# Substitutions in a nanobody against 5-formyltetrahydrofolate cyclo-ligase

The target was 5-formyltetrahydrofolate cyclo-ligase from Monoglobus pectinilyticus.

Target sequence: MNKQEQRRTLRKIRDEIPQELRTLKSSDITEKFLKSDKYISAETVMLYISFGSEPDTFDILDRVISDGKKLAVPLCDSVKCEITAFGADSLSQLKSGSYGILEPDSELIESGVLKPVQSSEIDLVVVPGLGFDKYGYRIGYGKGYYDRFLNGFAGDTIGLCFKECLLDKIYRDEFDIKVDTVITDSDIMCG

Starting nanobody, numbered sequentially along the chain: QVQLQESGGGLVQAGGSLRLSCAASGTINSNDSMGWYRQAPGKERELVASILSGRITNYADSVKGRFTISRDNAKNTVYLQMNSLKPEDTAVYYCAVIVGPGSLGVGVTEYWGQGTQVTVSS

Modelled complex:
Amino acid sequence: MNKQEQRRTLRKIRDEIPQELRTLKSSDITEKFLKSDKYISAETVMLYISFGSEPDTFDILDRVISDGKKLAVPLCDSVKCEITAFGADSLSQLKSGSYGILEPDSELIESGVLKPVQSSEIDLVVVPGLGFDKYGYRIGYGKGYYDRFLNGFAGDTIGLCFKECLLDKIYRDEFDIKVDTVITDSDIMCG
Amino acid sequence: QVQLQESGGGLVQAGGSLRLSCAASGTINSNDSMGWYRQAPGKERELVASILSGRITNYADSVKGRFTISRDNAKNTVYLQMNSLKPEDTAVYYCAVIVGPGSLGVGVTEYWGQGTQVTVSS
């Protein structure tokens, strides 16, 4: 079974979870995440903005801000397949970018209202993926964005996934970077 | 596969209102993007309004305060309430749905409707 087949299978599994159940599972993941020591101790949190059938991150986004932590959100360069993190104070500073994905507002970046955040300034990165294994490896979306971003990253990493998308073992490539912790709607696993 | 059908276009006098509807067939997640775009004669297609999950809306500056986008996830339908219409709102309005596996824009698919004409007379 190659990674491309695993991506298609995991995408189908995740999409086939009923929307109402995904909402409940996302709430369980959120609760576990917010109670985790890694979140509690972090001052600057980089968090993806959920899309499609991903575990929902909007309540976490709201909570990072209301807890007085610094929020960083990803801006993807689809040509280089690279991520830059930008600070954000509210969801109103996000706009629809390429492909309808929410990203930092380019006008606010140009004006200096939204500033880049260096990886050395980030305490915790929440990493998206189609699936994870119990060791912290993931099946991502296929372009290596987070593997490149996390190369040399010294802070904490957490992956979020539904239990149905937790695999026994993921076949990894040479440069795949694992996350420190995987949180599902049922469990918290430290690799 | 997603198929989109717009309705609600037509001819209206300046200052009037129209409500566009776009029904989508197929599987659409609440966090997939749905939106309205328009293309006036001789102009490029532009975003009018988009909505993600019923929470995050974006509007073109030219329509803020006059247009409202909304979404009924149970019916897989997106609406555009257009109030205080102006002749410059005249265009073909297209419904769009963007689906994909996640937040990085990899492997996304755009679905477009055939468009519905809106004509605002002075």
């Amino acid at each position: 079974m190659n990674k491309q087949e695993q991506r298609r299978t995991l995408r189908k599994i995740r999409d086939e979870i009923p929307q109402e159940l995904r909402t409940l599972k996302s709430s369980d993941i959120t609760e576990k995440f917010l109670k985790s020591d890694k979140y509690i101790s972090a001052e600057t949190v980089m968090l993806y903005i959920s899309f499609g059938s991903e575990p929902d991150t909007f309540d976490i986004l709201d909570r990072v801000i209301s807890d007085g932590k610094k929020l960083a959100v990803p801006l993807c360069d689809s040509v280089k397949c690279e991520i830059t993190a930008f600070g954000a104070d509210s969801l109103s500073q996000l706009k629809s970018g390429s492909y309808g994905i929410l990203e930092p507002d380019s006008e606010l970046i140009e004006s200096g209202v939204l500033k880049p955040v260096q990886s050395s300034e980030i305490d915790l990165v929440v990493v998206p993926g189609l699936g994870f294994d119990k060791y912290g490896y993931r099946i991502g979306y296929g372009k290596g964005y987070y593997d490149r971003f996390l190369n040399g990253f010294a802070g904490d990493t957490i992956g979020l996934c539904f239990k149905e998308c937790l695999l026994d073992k993921i076949y990894r490539d040479e440069f795949d970077i694992k996350v420190d912790t995987v949180i599902t709607d049922s469990d918290i696993m430290c690799g | 596969q997603v198929q989109l059908q717009e309705s609600g276009g037509g001819l209206v006098q300046a200052g009037g209102s129209l409500r566009l509807s776009c029904a989508a067939s197929g599987t659409i997640n609440s966090n997939d993007s749905m939106g309205w775009y328009r293309q006036a004669p001789g102009k490029e297609r532009e975003l009018v309004a988009s909505i993600l999950s019923g929470r995050i809306t974006n509007y073109a500056d030219s329509v803020k305060g006059r247009f409202t986008i909304s979404r009924d996830n149970a019916k897989n339908t997106v609406y555009l309430q257009m109030n205080s219409l102006k002749p410059e709102d005249t265009a073909v309005y297209y419904c769009a749905v963007i689906v994909g596996p996640g937040s990085l824009g990899v492997g996304v698919t755009e679905y477009w409707g055939q468009g519905t004409q809106v004509t605002v007379s002075s």

All structures and effects on binding described here were predicted by computation, and none was measured.

## 1. N58L+G102L

N58L+G102L made predicted binding far weaker than that of the starting nanobody, which served as the first template. In the template, binder N58 in CDR2 lay against target K95 and hydrogen-bonded to target S96. Binder G102 in CDR3 sat just within reach of target R14, F51, E54, I101 and Y141.

The variant had no reliable binding pose. Leucine at 58 could not have kept the side-chain hydrogen bond, and leucine at 102 may have crowded its surroundings, but the two effects could not be separated. Neither substitution was kept.

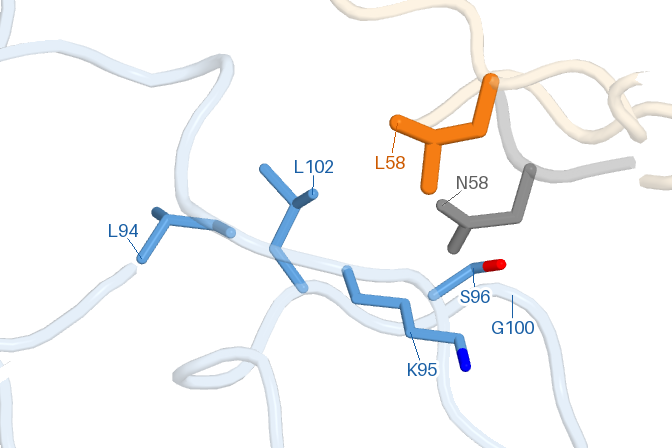
Binder N58L beside target L94, K95, S96 and L102, with the old side chain gray, the new one orange and target residues blue. These views use one predicted model apiece and draw its polar contacts as dashes; the text follows the consensus of the predictions, so the two can differ.

## 2. G100D

The G100D variant was compared with the template, and its predicted binding was judged far worse. Binder G100 in CDR3 had hydrogen-bonded through its backbone to target R11. An aspartate near that arginine might have seemed attractive, yet the variant could not be placed on the target with confidence. The loop probably depended on the small size or backbone freedom of glycine. The template stayed unchanged.

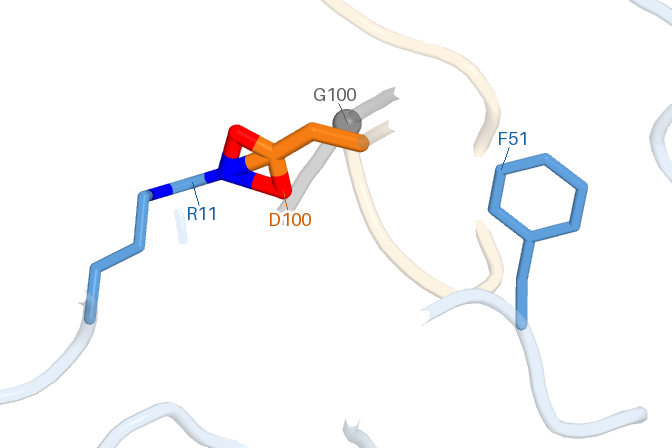
Binder G100D with target R11 and F51.

## 3. S103D

For S103D, predicted affinity was sharply lowered relative to the template. Binder S103 in CDR3 had hydrogen-bonded to target E54 through both backbone and side chain, whereas the variant gave no dependable complex. A small hydroxyl donor seemed well matched to this carboxylate. Aspartate was larger, could not donate the same bond and brought a like charge. Serine was retained.

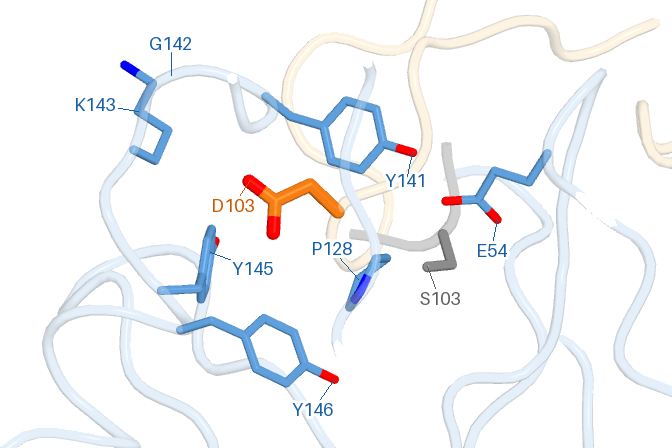
Binder S103D, overlaid on the template pose, with target E54, Y141, K143, Y145 and Y146.

## 4. N58Y+V99L+G100P+S103N

N58Y+V99L+G100P+S103N was predicted to render the binder far less potent at binding than the template. Binder V99 had only grazed target F51, but binder N58, G100 and S103 had hydrogen-bonded to target S96, R11 and E54, respectively.

No trustworthy pose emerged. Proline may have restricted the CDR3 backbone, and asparagine may have fitted poorly in place of serine. Both ideas agreed with variants 2 and 3, although no single cause was isolated here. The set was discarded.

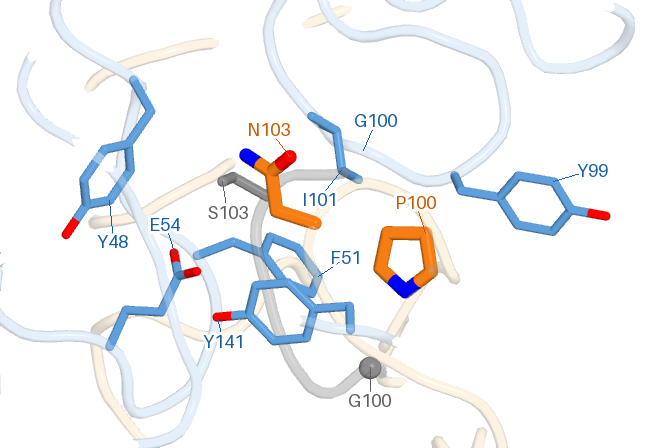
Binder S103N and G100P with target F51, E54, Y99, I101 and Y141.

## 5. S30N+I98Y

S30N+I98Y appeared to improve predicted binding. Binder I98 in CDR3 had rested against target Y99, and tyrosine extended that contact to target G100. In CDR1, binder N30 kept the backbone hydrogen bond to target Q19 but exchanged the serine's side-chain bond for packing.

Elsewhere, binder N31 traded packing against target G52 for target F58, binder S33 met target F51, and binder N58 gained a hydrogen bond to the backbone of target L94. The broad aromatic ring plausibly covered the target surface better, though either substitution could have produced the gain. This variant became the template.

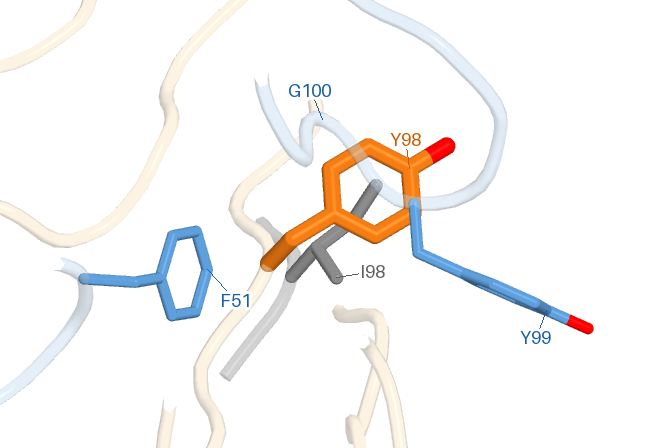
Binder I98Y with target F51, Y99 and G100.

## 6. L104V+E110R

With L104V+E110R introduced, predicted affinity held about steady. Binder L104 had nestled against target Y141, Y145 and Y146, and valine preserved those contacts while adding target C76. Binder position 110 made no persistent contact with either charge.

Binder S33 lost its packing with target F51, binder R55 its salt bridge with target D59, and binder P101 its backbone hydrogen bond to target Y141. The tyrosine cluster seemed to accept either branched hydrophobic residue, but the pair offered no advantage and was not carried forward.

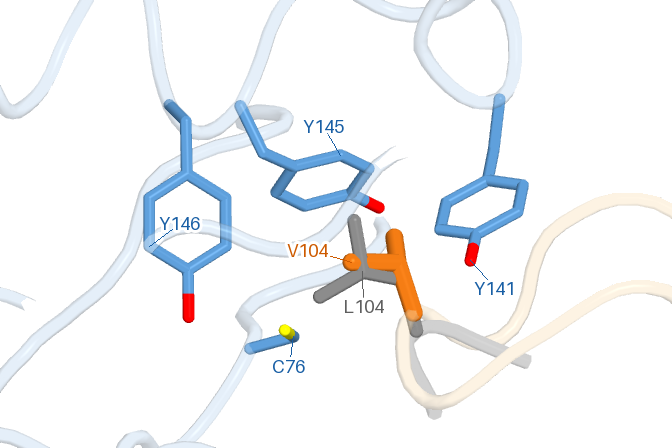
Binder L104V with target C76, Y141, Y145 and Y146.

## 7. V108I

V108I made essentially no difference to predicted binding. Binder V108 in CDR3 had leaned on target Y99, and isoleucine kept that contact while also reaching target F51. The extra carbon was apparently accommodated between the aromatic residues without adding much. The template kept valine.

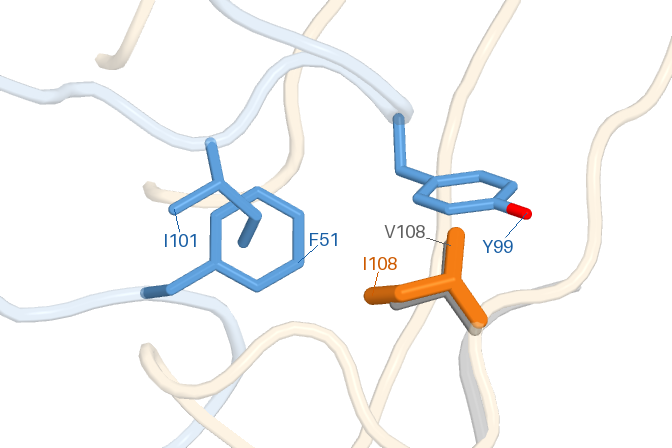
Binder V108I with target F51, Y99 and I101.

## 8. R55F+N58D+S103K+E110D

The R55F+N58D+S103K+E110D variant was assessed against the template, and its computed binding was far worse. Binder R55 had lain against target F58 and formed salt bridges with target D59 and D62. Binder N58 had hydrogen-bonded to target L94 and S96, and binder S103 to target E54, while binder E110 had no regular partner.

The new pose was too uncertain to interpret. Phenylalanine could not have replaced the salt bridges, and lysine, although opposite in charge to target E54, may have been too long for the serine site. Individual effects remained unresolved, and nothing was kept.

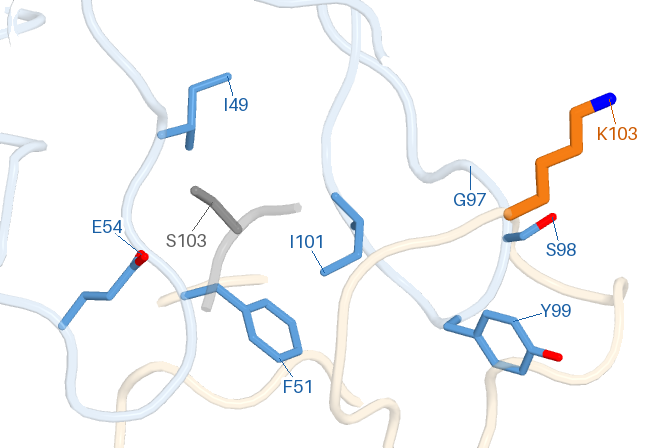
Binder S103K, superimposed on the template pose, with target F51, E54, Y99 and I101.

## 9. S53P+I56Y+G100L+V108Y

For S53P+I56Y+G100L+V108Y, modelled affinity was greatly lowered. Binder I56 had occupied a hydrophobic patch of target F58, L91 and L102, and binder V108 had contacted target Y99. Binder S53 had only brushed target F58, as binder G100 had target R11, F51 and G52.

The variant found no convincing placement. Replacing binder G100 was again a suspect, but bulky tyrosines or a proline in CDR2 could also have disturbed the fit. The template was retained.

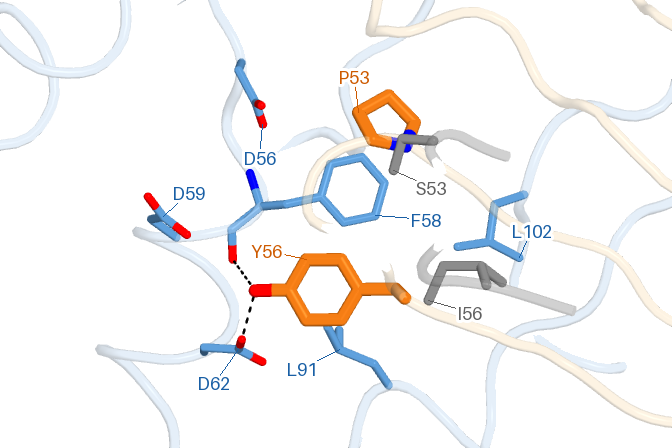
Binder I56Y and S53P with target D56, F58, L91 and L102.

## 10. N29F+S53N+G105R+E110R

N29F+S53N+G105R+E110R was predicted to render the binder more potent at binding the target. Binder F29 gave up the asparagine's hydrogen bond to target R22, packing instead against target D15 and R22 while still covering G52 and S53. Where serine had made little contact, binder N53 hydrogen-bonded to the backbones of target S50 and L102 and lay against target F58 and L102.

Binder G105 had merely skimmed target I101. Arginine there formed a salt bridge with target E103, hydrogen-bonded to the backbone of target C76, and packed against target C76 and Y99. Binder R110 had no lasting contact.

Binder L52 also gained packing with target K95 and S96, and binder R55 a salt bridge with target D56. Binder N30 lost its backbone bond to target Q19, and binder N31 and S33 lost packing with target F58 and F51, respectively. The new contacts probably outweighed these losses, though no substitution could be credited alone. All four entered the template.

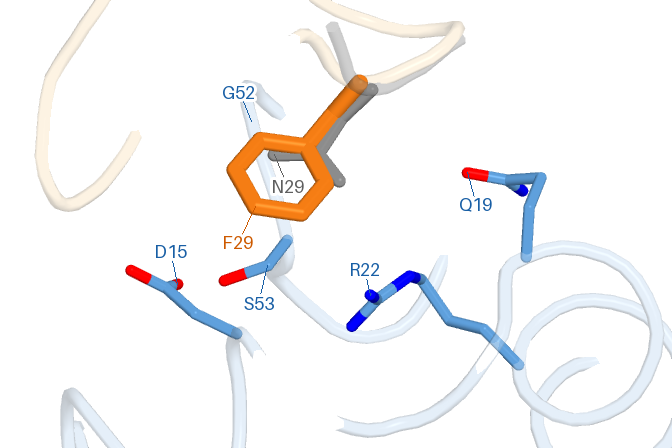
Binder N29F with target D15, Q19, R22, G52 and S53.

## 11. N30E+Y98K

N30E+Y98K appeared to impair predicted binding severely. Binder N30 had touched target Q19, and binder Y98 had covered target Y99 and G100. No credible complex was obtained for the variant. Putting a charged, flexible lysine where an aromatic ring had packed was a plausible cause, but the glutamate could also have contributed. Both substitutions were dropped.

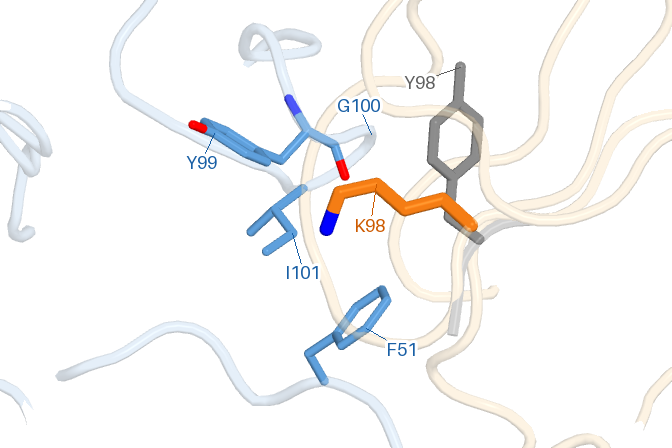
Binder Y98K, overlaid on the template pose, with target F51, Y99, G100 and I101.

## 12. N30S+N53S

With N30S+N53S introduced, restoring both original serines, predicted affinity fell. Binder S30 retained only a glancing contact with target Q19. Binder S53 still packed against target F58 and L102 and bonded to the backbone of target S50, but it lost the hydrogen bond to the backbone of target L102. Binder S33 gained packing with target G100.

The longer reach of asparagine thus seemed useful at one or both positions, and the template kept both asparagines.

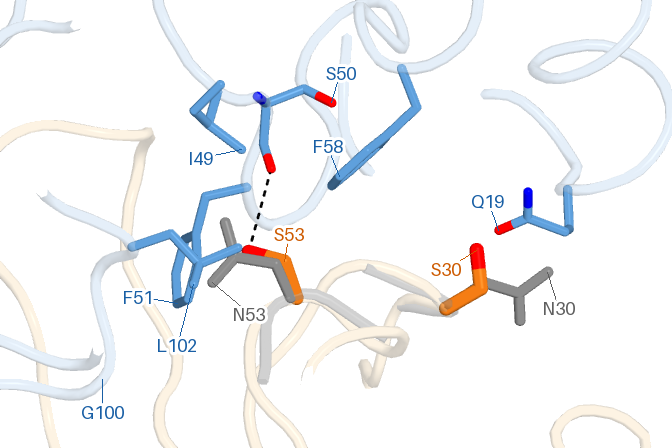
Binder N53S and N30S with target Q19, S50, F58 and L102.

## 13. R55D+G100L+G102Q+V106Y

R55D+G100L+G102Q+V106Y made predicted binding far weaker. Binder R55 had paired with target D56 and rested on target F58, while binder V106 had contacted target Y141, K143 and Y145. Both binder glycines had made only light contacts, including with target F51.

Without a reliable pose, the cause could only be inferred. Aspartate at 55 may have been repelled by target D56, and the larger side chains may have kept CDR3 from seating. None was adopted.

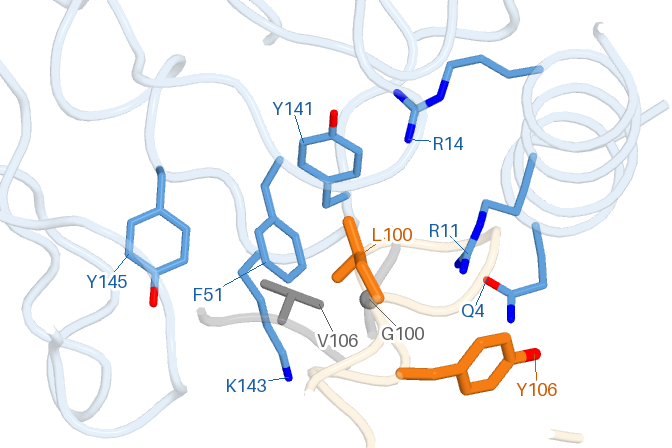
Binder V106Y and G100L, superimposed on the template pose, with target R11, R14, F51, Y141, K143 and Y145.

## 14. V108I

The V108I variant was evaluated against the current template, and its predicted binding was judged better. In this background, binder V108 scarcely reached target Y99, whereas isoleucine packed against target I101.

The same substitution had been neutral in variant 7, where valine already made a firm contact. The substitutions from variant 10 may have shifted the loop enough to leave a gap for a longer hydrophobic side chain. This variant became the template.

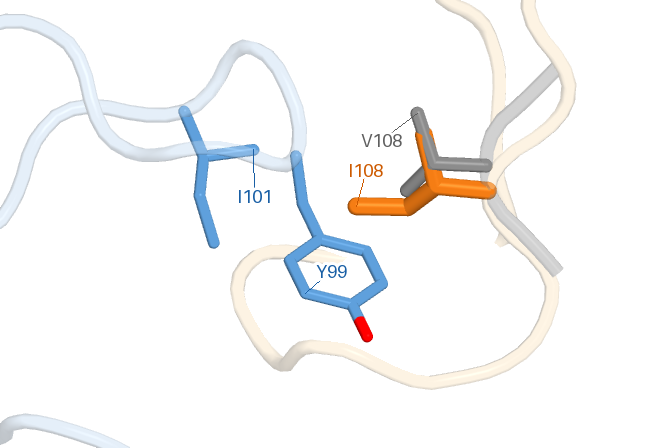
Binder V108I with target Y99 and I101.

## 15. L52E

For L52E, predicted affinity was neither appreciably raised nor lowered. Binder L52 had lain against target K95, S96 and L102. Glutamate lost the contact with target K95, kept the others, and hydrogen-bonded to the backbone and side chain of target S96.

Binder N31 gained a hydrogen bond to target S50, binder S33 packing with target G100, and binder R105 a backbone hydrogen bond to target Y145, while binder I108 lost its packing with target I101. The new bonds may have been offset by lost packing and the cost of stripping water from a carboxylate. Leucine was kept.

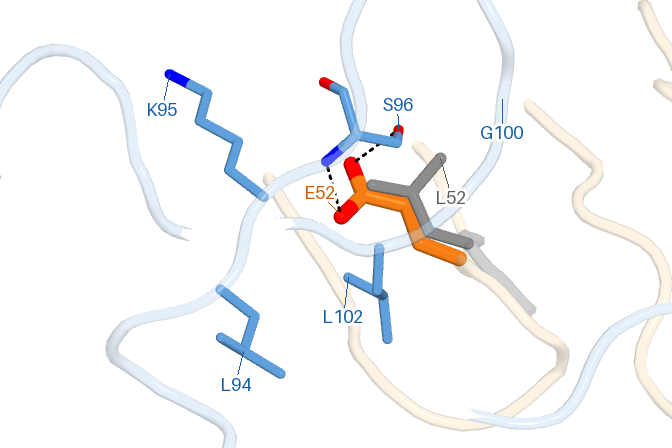
Binder L52E with target K95, S96, G100 and L102.

## The final design and what the target favored

The best design was variant 14, carrying N29F+S30N+S53N+I98Y+G105R+V108I+E110R. Its predicted binding was far better than that of the starting nanobody, and its interface was modelled with confidence.

Final sequence: QVQLQESGGGLVQAGGSLRLSCAASGTIFNNDSMGWYRQAPGKERELVASILNGRITNYADSVKGRFTISRDNAKNTVYLQMNSLKPEDTAVYYCAVYVGPGSLRVGITRYWGQGTQVTVSS

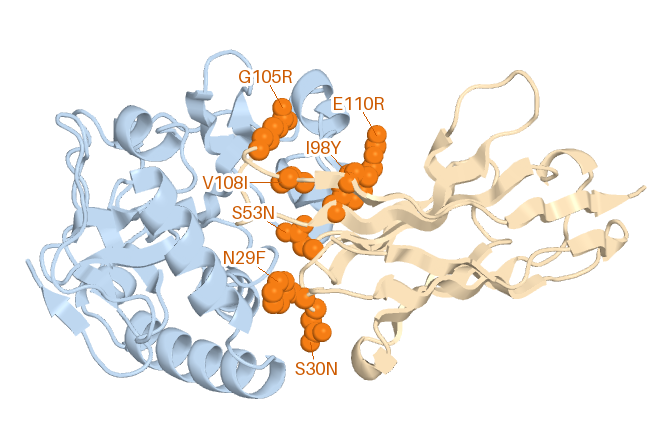
The whole final complex, with the target pale blue, the binder pale orange and the side chains that differ from the start shown as orange spheres.

In CDR3, the predictions favored glycine at binder position 100, bonded through its backbone to target R11, and a small hydroxyl donor at 103 facing target E54. Binder P101, L104 and V106 supplied nonpolar packing around target Y141, and isoleucine at 108 helped when it reached target I101. An aromatic residue at binder 98 beside target Y99 and an arginine at binder 105 facing target E103 were supported as parts of combinations.

In CDR1 and CDR2, the favored combinations placed phenylalanine at binder 29 and asparagines at 30 and 53, the latter bonding to the target backbone. They preserved the hydrogen bonds of binder N31 to target G52 and D56, a positive charge at binder 55 near target D56, and a hydrophobic residue at binder 56 against target L91 and L102. Binder position 52 accepted leucine or glutamate, and 110 made no steady contact.

The predictions argued most directly against aspartate at binder 100 or 103. Every combination that replaced binder G100, G102, S103, R55 or N58 also fared far worse, as did charging positions 30 and 98 together, although those variants did not isolate a cause.